Interviewer: The target is a DUF503 domain-containing protein: MALGYVGVLTVRLEMPWVSNLKEKRALVRPVVERLKVRFPLTVARLDGLDAHDWEVIGVATISNDYQWVEETLKMAADYIAAEGPYRVAEESVEITVLGDGEELDEDDEE

The starting binder is a nanobody: DVQLQASGGGSVQAGGSLRLSCVASQNIDDFFGMGWYRQVPGSQRERVALIMDDVTKYAGSVEGRFTISRDNAKNSIYLQMNNLKPEDSAVYYCRAYSWGSYWGQGTQVTVSS

Predicted complex (target, then binder):
């Protein structure tokens, strides 16, 4: 029986027309700050912090409801993709089961 | 506690339209998103439409035919369903997203050939 689920979304953003860090931060910060304020998520800048034309953003959440975790991360991905002038080059979702759980080949919707 | 009241379901011939409504018991600005789901017997609920601020997203099977909208003054979201097909027949649920998940009671939509 699972205690819960931790979901992590990673998204690679690319902005090849950007030529300095100040300009990149001006593109990325509004989306990151909006996610932090509006969504039940933790958001972190993971990679590319010193690059001027790309960055990897991580988004994480936790719940006892697998479907809620999955859908919340999908909503975050959709929001990131829709809100900025950058390009979303890559995205991945990983969901980790917490606690002593069994395989989901049973009819258990918890 | 948050309550969501869905309405507007019914029977319609293929090609027809219906408009579903979902009224929340609190200010819908408190949610980071709201959406519509549907379920046929024996299947899991599937997301049909989603609205987050100015961002909307639709299932591929309904894109171009369905429109989600929101009216903050009435604490409501809507689903305008045009050009309905028999495969759209289902129980439709509204959902609100925050730190928890809140569901409305379903409203039946039946589309006959």
């Amino acid at each position: 029986m699972a205690l819960g689920y931790v979901g992590v979304l990673t998204v690679r953003l690319e902005m090849p027309w950007v030529s300095n860090l100040k300009e990149k931060r001006a593109l990325v910060r509004p989306v990151v700050e909006r996610l932090k304020v509006r969504f039940p998520l933790t958001v972190a800048r993971l990679d590319g912090l010193d690059a001027h034309d790309w960055e990897v953003i991580g988004v994480a959440t936790i719940s006892n409801d697998y479907q809620w975790v999955e859908e919340t991360l999908k909503m975050a991905a959709d929001y990131i993709a829709a809100e900025g002038p950058y390009r979303v080059a890559e995205e991945s979702v990983e969901i980790t089961v917490l606690g002593d759980g069994e395989e989901l080949d049973e009819d258990d919707e918890e | 506690d948050v309550q969501l009241q869905a309405s507007g379901g019914g029977s319609v011939q293929a090609g027809g339209s219906l408009r579903l409504s979902c009224v929340a018991s609190q200010n819908i600005d408190d949610f980071f998103g709201m959406g519509w789901y549907r379920q046929v017997p024996g299947s899991q609920r599937e997301r049909v439409a989603l609205i987050m601020d100015d961002v909307t997203k639709y299932a591929g099977s309904v894109e171009g035919r369905f429109t989600i909208s929101r009216d903050n003054a009435k604490n409501s979201i809507y689903l305008q369903m045009n050009n309905l097909k028999p495969e759209d027949s289902a129980v439709y649920y509204c959902r609100a997203y925050s730190w928890g998940s809140y569901w409305g009671q379903g409203t039946q939509v039946t589309v006959s050939s």

Which site are we looking at?

Designer: A mostly helical surface of the target: Arg38, Trp68, Glu71, Thr72, Met75, Asp78, Tyr79, Ala82 and Glu83, with Phe39 and Pro40 in a loop. The structures and binding effects may be plausible, but all are computed, not measured.

Interviewer: Each design mutates the best binder so far, the incumbent. What does Phe31Ser + Leu50Phe do?

Designer: It is predicted to impair binding. These positions lie in the binding loops CDR1 and CDR2, but neither this design nor the start can be placed reliably on the target, so contacts offer no explanation.

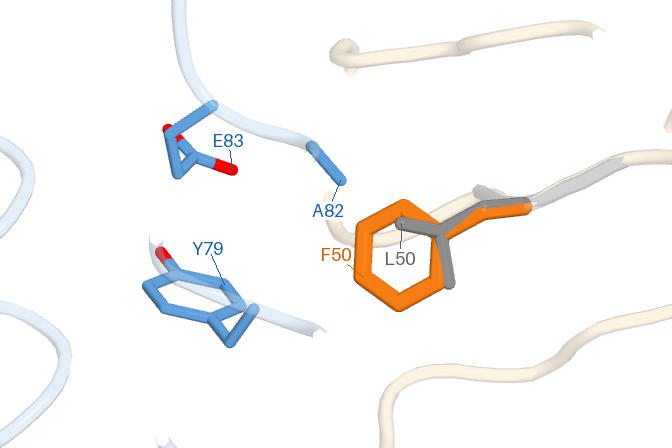
Leu50Phe near target Tyr79, Ala82 and Glu83, with the old binder laid onto the new pose, the old side chain gray, the new orange and target residues blue. Dashes in these pictures mark polar contacts in a single prediction; only those that persist from model to model count as bonds in the text.

Interviewer: And Asp53Trp, in CDR2?

Designer: That design is far more likely to bind, by the model, and becomes the incumbent. A credible pose emerges, with the tryptophan against target Arg38 and Phe39. Its broad ring probably suits an arginine and an aromatic neighbour by offering packing surface that aspartate lacks.

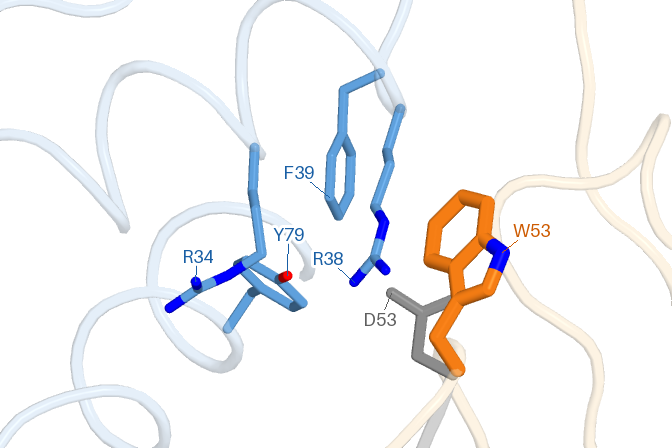
Asp53Trp with target Arg34, Arg38, Phe39 and Tyr79.

Interviewer: What about Leu50Phe + Tyr97His?

Designer: It is a much poorer predicted binder. Both positions still meet target Met75, but residue 97, in CDR3, loses its packing against target Glu71. Binder Arg47 also comes near target Lys74, pairing positive charges. Either change could contribute.

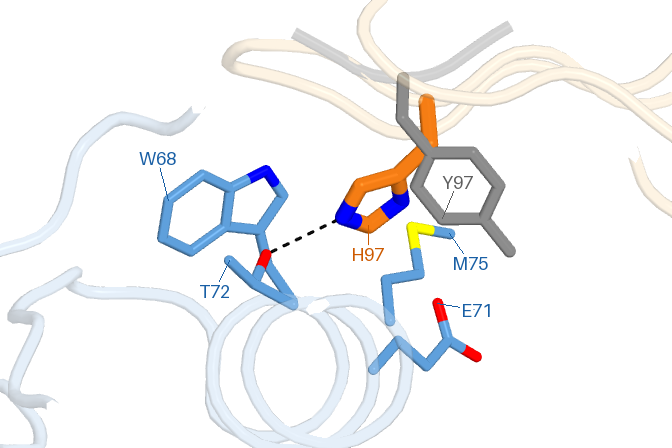
Tyr97His with target Trp68, Glu71, Thr72 and Met75.

Interviewer: How does Phe32Val + Trp99Phe fare?

Designer: It is predicted to impair binding severely, and the pose becomes uncertain. In the incumbent, CDR1's Phe32 nestles among target Phe39, Pro40, Trp68, Thr72 and Met75, while CDR3's Trp99 meets target Pro40 and Trp68. Shrinking both may leave that largely hydrophobic patch underfilled.

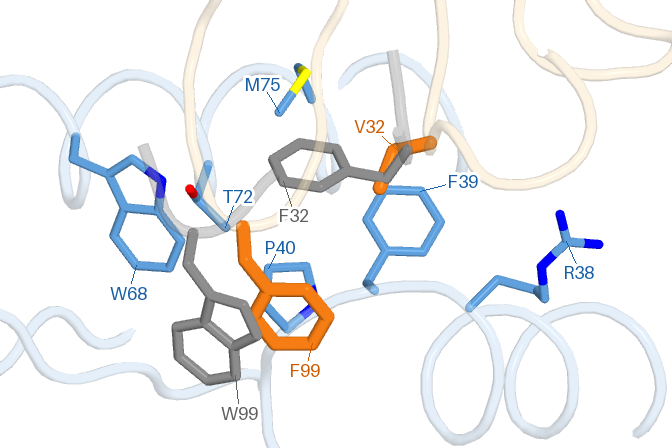
Phe32Val + Trp99Phe with target Phe39, Pro40, Trp68 and Met75.

Interviewer: And Tyr97Phe + Ser101Glu, both in CDR3?

Designer: By the model, this design is far less likely to bind. Residue 97 loses target Glu71, and binder Phe32 loses target Trp68. Where the serine only grazes that tryptophan, the glutamate sits near target Asp65 and may be repelled by it.

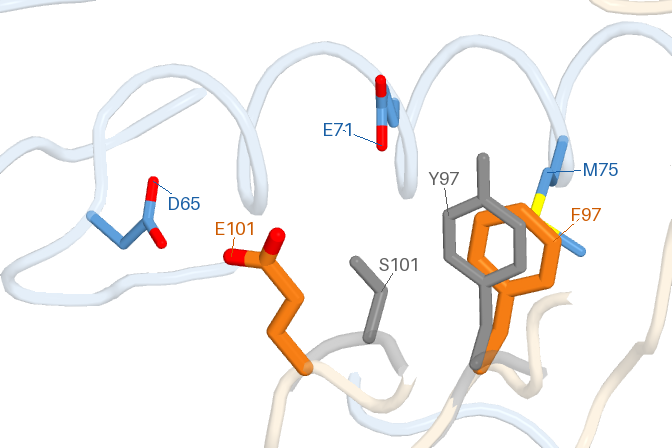
Tyr97Phe + Ser101Glu with target Asp65, Glu71 and Met75.

Interviewer: What does Phe32Trp do alone?

Designer: It makes a much poorer predicted binder. Tryptophan keeps target Phe39, Pro40 and Trp68 but gives up Thr72 and Met75. The larger ring apparently cannot settle where phenylalanine does.

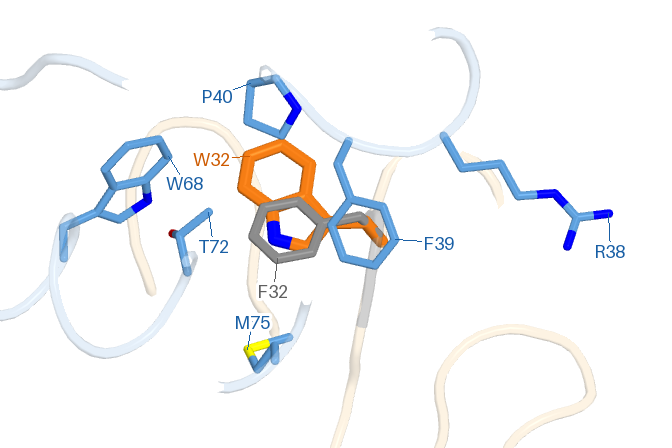
Phe32Trp with target Phe39, Pro40, Trp68, Thr72 and Met75.

Interviewer: And Trp99Ile?

Designer: It is predicted to improve binding and joins Asp53Trp in the incumbent. Isoleucine still rests on target Pro40, while packing against target Trp68 gives way to a backbone hydrogen bond. A smaller hydrophobic side chain may let the main chain approach more favorably.

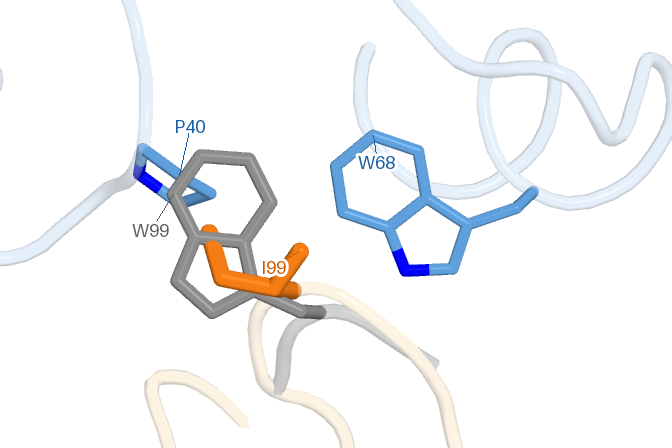
Trp99Ile with target Pro40 and Trp68.

Interviewer: What comes of Gly33Ala + Gly100Gln?

Designer: A better predicted binder, so both mutations are kept. In CDR1, alanine's methyl group presses against target Met75, which glycine hardly reaches. In CDR3, residues 99 and 100 lose their backbone hydrogen bonds to target Trp68, which the glutamine only brushes, while binder Tyr97 gains a hydrogen bond to target Glu71. The added packing may help, but neither mutation can be credited separately.

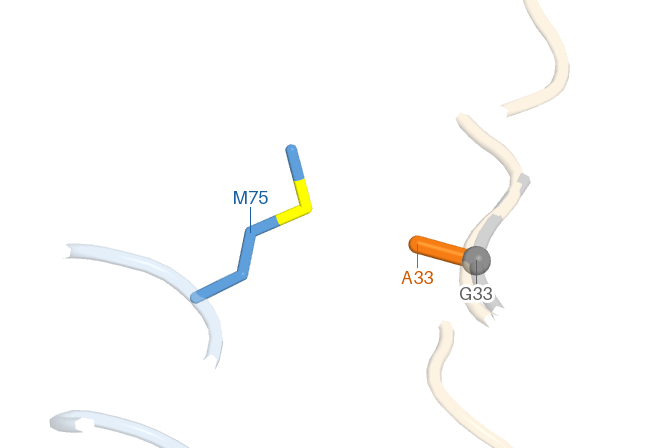
Gly33Ala with target Met75.

Interviewer: How about Phe32Tyr + Ala33Gly?

Designer: That pair is predicted to impair binding greatly. Tyrosine hydrogen-bonds to target Thr72 and reaches Met75 but leaves Trp68, and glycine gives up the methyl's packing on target Met75. Binder Ile99 regains its backbone bond to target Trp68, while binder Tyr97 loses its bond to target Glu71. The new bonds seem not to repay the losses.

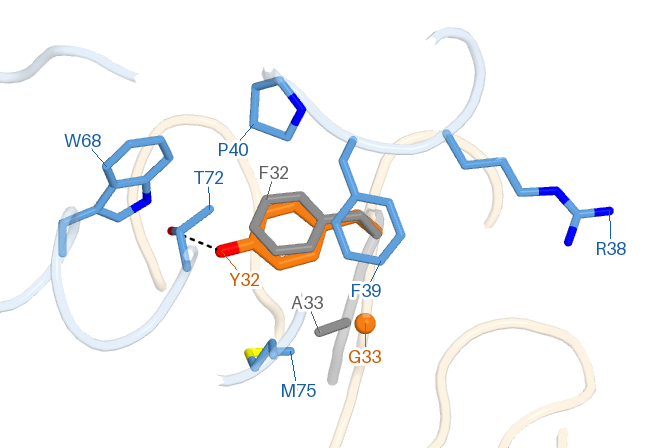
Phe32Tyr + Ala33Gly with target Phe39, Trp68, Thr72 and Met75.

Interviewer: And Phe32Tyr + Met52His?

Designer: The model rates it far less likely to bind and finds no dependable pose. The incumbent's Met52, in CDR2, lies against target Phe39, Met75 and Tyr79. Both mutations add polarity to a greasy patch, a plausible cost, though their shares are unknown.

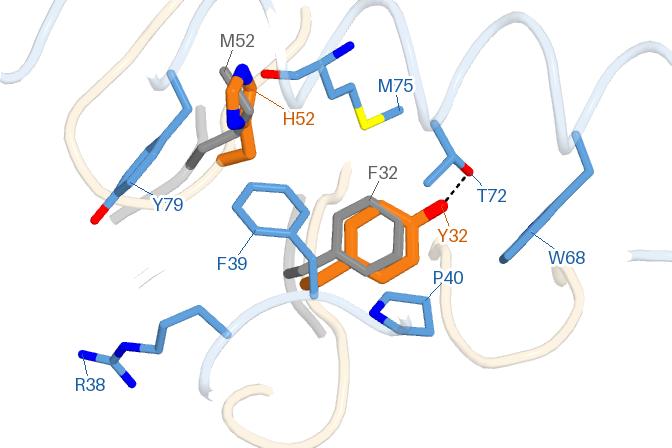
Phe32Tyr + Met52His with target Phe39, Trp68, Met75 and Tyr79.

Interviewer: What happens with Ser98Ile, in CDR3?

Designer: It gives a far poorer predicted binder, with no reliable placement. The serine's backbone hydrogen-bonds to target Trp68. A bulky, branched side chain might distort the loop, but the contacts do not establish that.

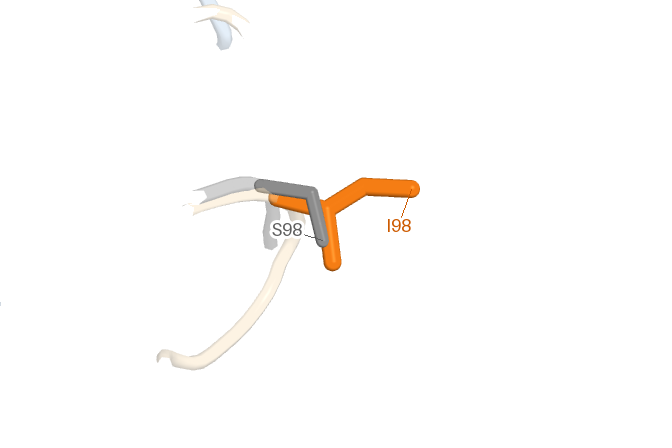
Ser98Ile, with no target residue near enough to draw.

Interviewer: And Phe32Leu + Trp53Gly?

Designer: Binding is much less likely, by the model, and the pose is unresolved. This removes the ring lying against target Phe39, Pro40, Trp68 and Thr72, along with the one covering target Arg38. Leucine and glycine presumably cannot replace those flat surfaces.

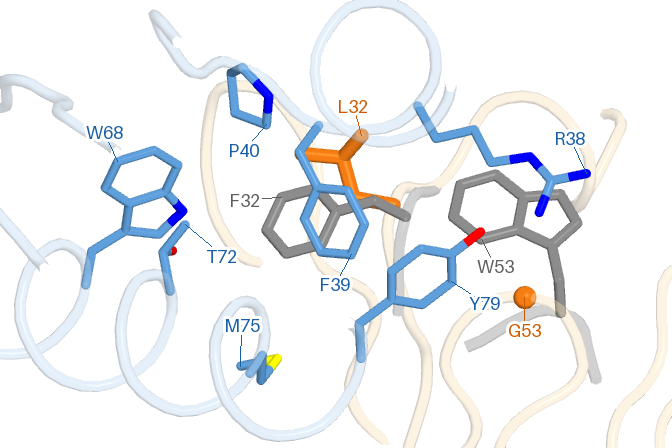
Phe32Leu + Trp53Gly laid onto the earlier design's pose, with target Arg38, Phe39, Pro40 and Trp68.

Interviewer: What about Asp54Asn, in CDR2?

Designer: Predicted binding is about the same, so the incumbent stays. Aspartate sits near the like charge of target Glu83, and asparagine hydrogen-bonds to it instead. Binder Tyr97 meanwhile loses its bond to target Glu71.

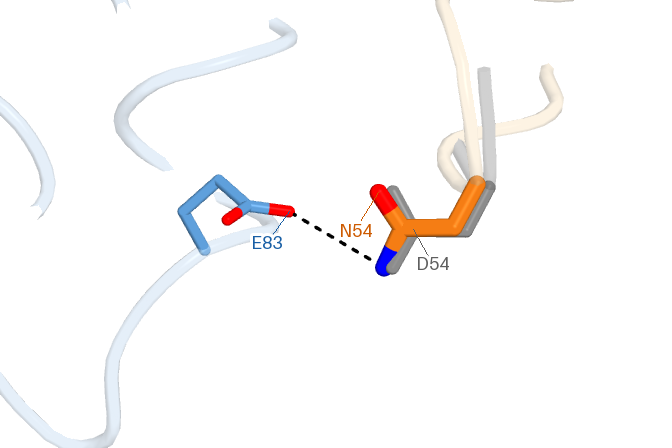
Asp54Asn with target Glu83.

Interviewer: And Ile99Met?

Designer: It is about as likely to bind, by the model, and is not kept. In the current incumbent, isoleucine only skims target Trp68. Methionine lies against target Pro40, but that contact seems to add little.

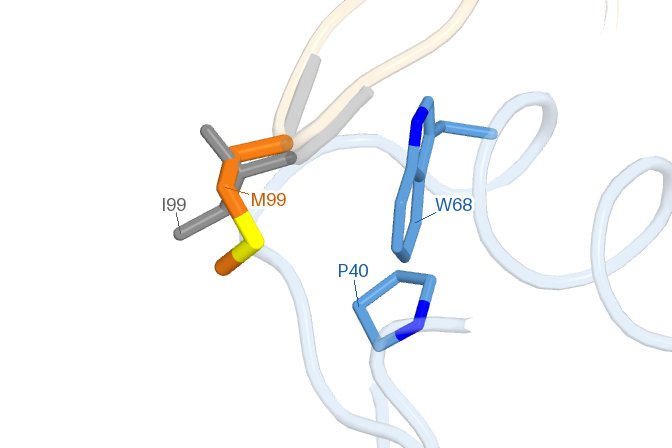
Ile99Met with target Pro40 and Trp68.

Interviewer: What does Tyr97Phe do by itself?

Designer: Predicted binding is essentially unchanged, and tyrosine stays. Phenylalanine keeps target Met75 but loses both the packing and the hydrogen bond with target Glu71, so those look dispensable. That casts suspicion on Ser101Glu in the earlier pair, although the incumbent now differs.

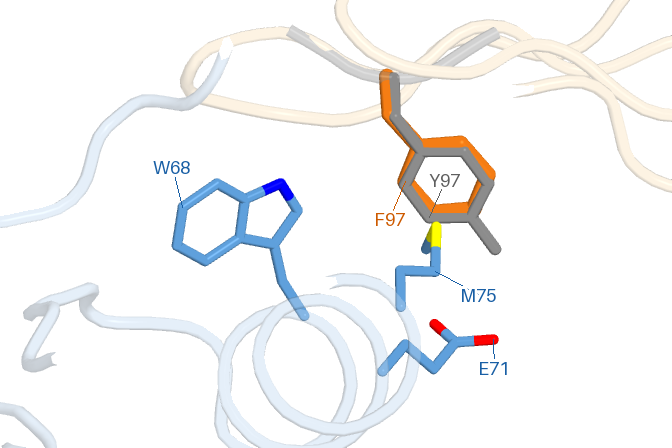
Tyr97Phe with target Trp68, Glu71 and Met75.

Interviewer: And Asp54Arg?

Designer: It is a comparable predicted binder, so aspartate remains. Despite its opposite charge, arginine scarcely reaches target Glu83, and binder Tyr97 again loses its hydrogen bond. With acidic, neutral and basic residues faring alike, charge here seems unimportant.

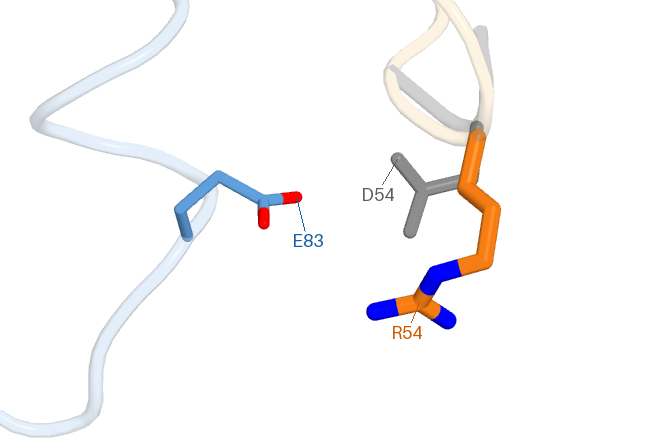
Asp54Arg with target Glu83.

Interviewer: How does Leu50Phe + Ser101Asp fare?

Designer: It is predicted to impair binding sharply, leaving no trustworthy pose. In the incumbent, the leucine rests on target Met75 and the serine grazes target Trp68. Crowding at 50 or an acid at 101 could be responsible. Each recurs in poorer predicted binders, but never alone.

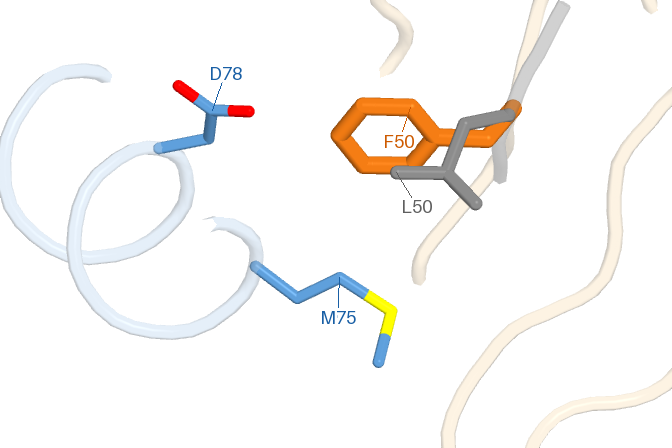
Leu50Phe with target Met75 and Asp78.

Interviewer: Which design is best overall?

Designer: The one carrying Gly33Ala + Asp53Trp + Trp99Ile + Gly100Gln, a far better predicted binder than the start, with a confidently modelled interface: DVQLQASGGGSVQAGGSLRLSCVASQNIDDFFAMGWYRQVPGSQRERVALIMWDVTKYAGSVEGRFTISRDNAKNSIYLQMNNLKPEDSAVYYCRAYSIQSYWGQGTQVTVSS

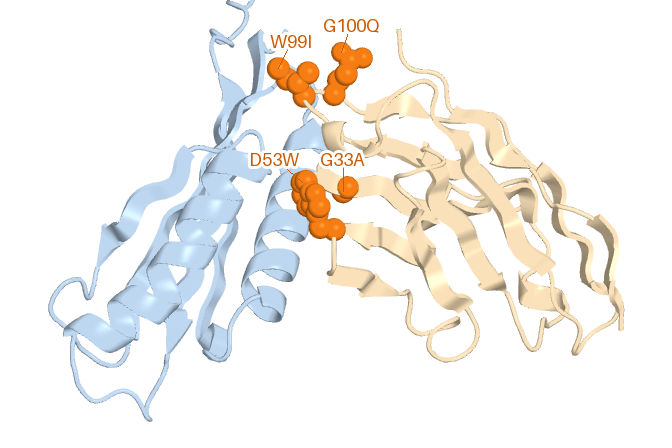
The final complex, with the target pale blue, the binder pale orange and side chains that differ from the start as orange spheres.

Interviewer: What does this target want from a binder?

Designer: The predictions favor closely fitted hydrophobic side chains. Binder Phe32 sits among target Phe39, Pro40, Trp68 and Thr72, and binder Trp53 lays a large ring on target Arg38. The binder's Ala33, Leu50, Met52 and an aromatic residue at 97 surround target Met75, while its Val55 meets target Tyr79, Ala82 and Glu83. At binder position 99, isoleucine is favored over tryptophan, and methionine does about as well as isoleucine.

The modelled polar contacts include salt bridges from binder Lys57 to target Asp78 and from binder Arg95 to target Glu71, neither tested by mutation, and the backbone bond from binder Ser98 to target Trp68.

The predictions argue against tryptophan at binder position 32 and isoleucine at 98. Less certainly, since the evidence comes from pairs, they disfavor smaller or more polar residues at 32, phenylalanine at 50, histidine at 52 or 97, and acids at 101. They show no gain from matching the target's charge at binder position 54.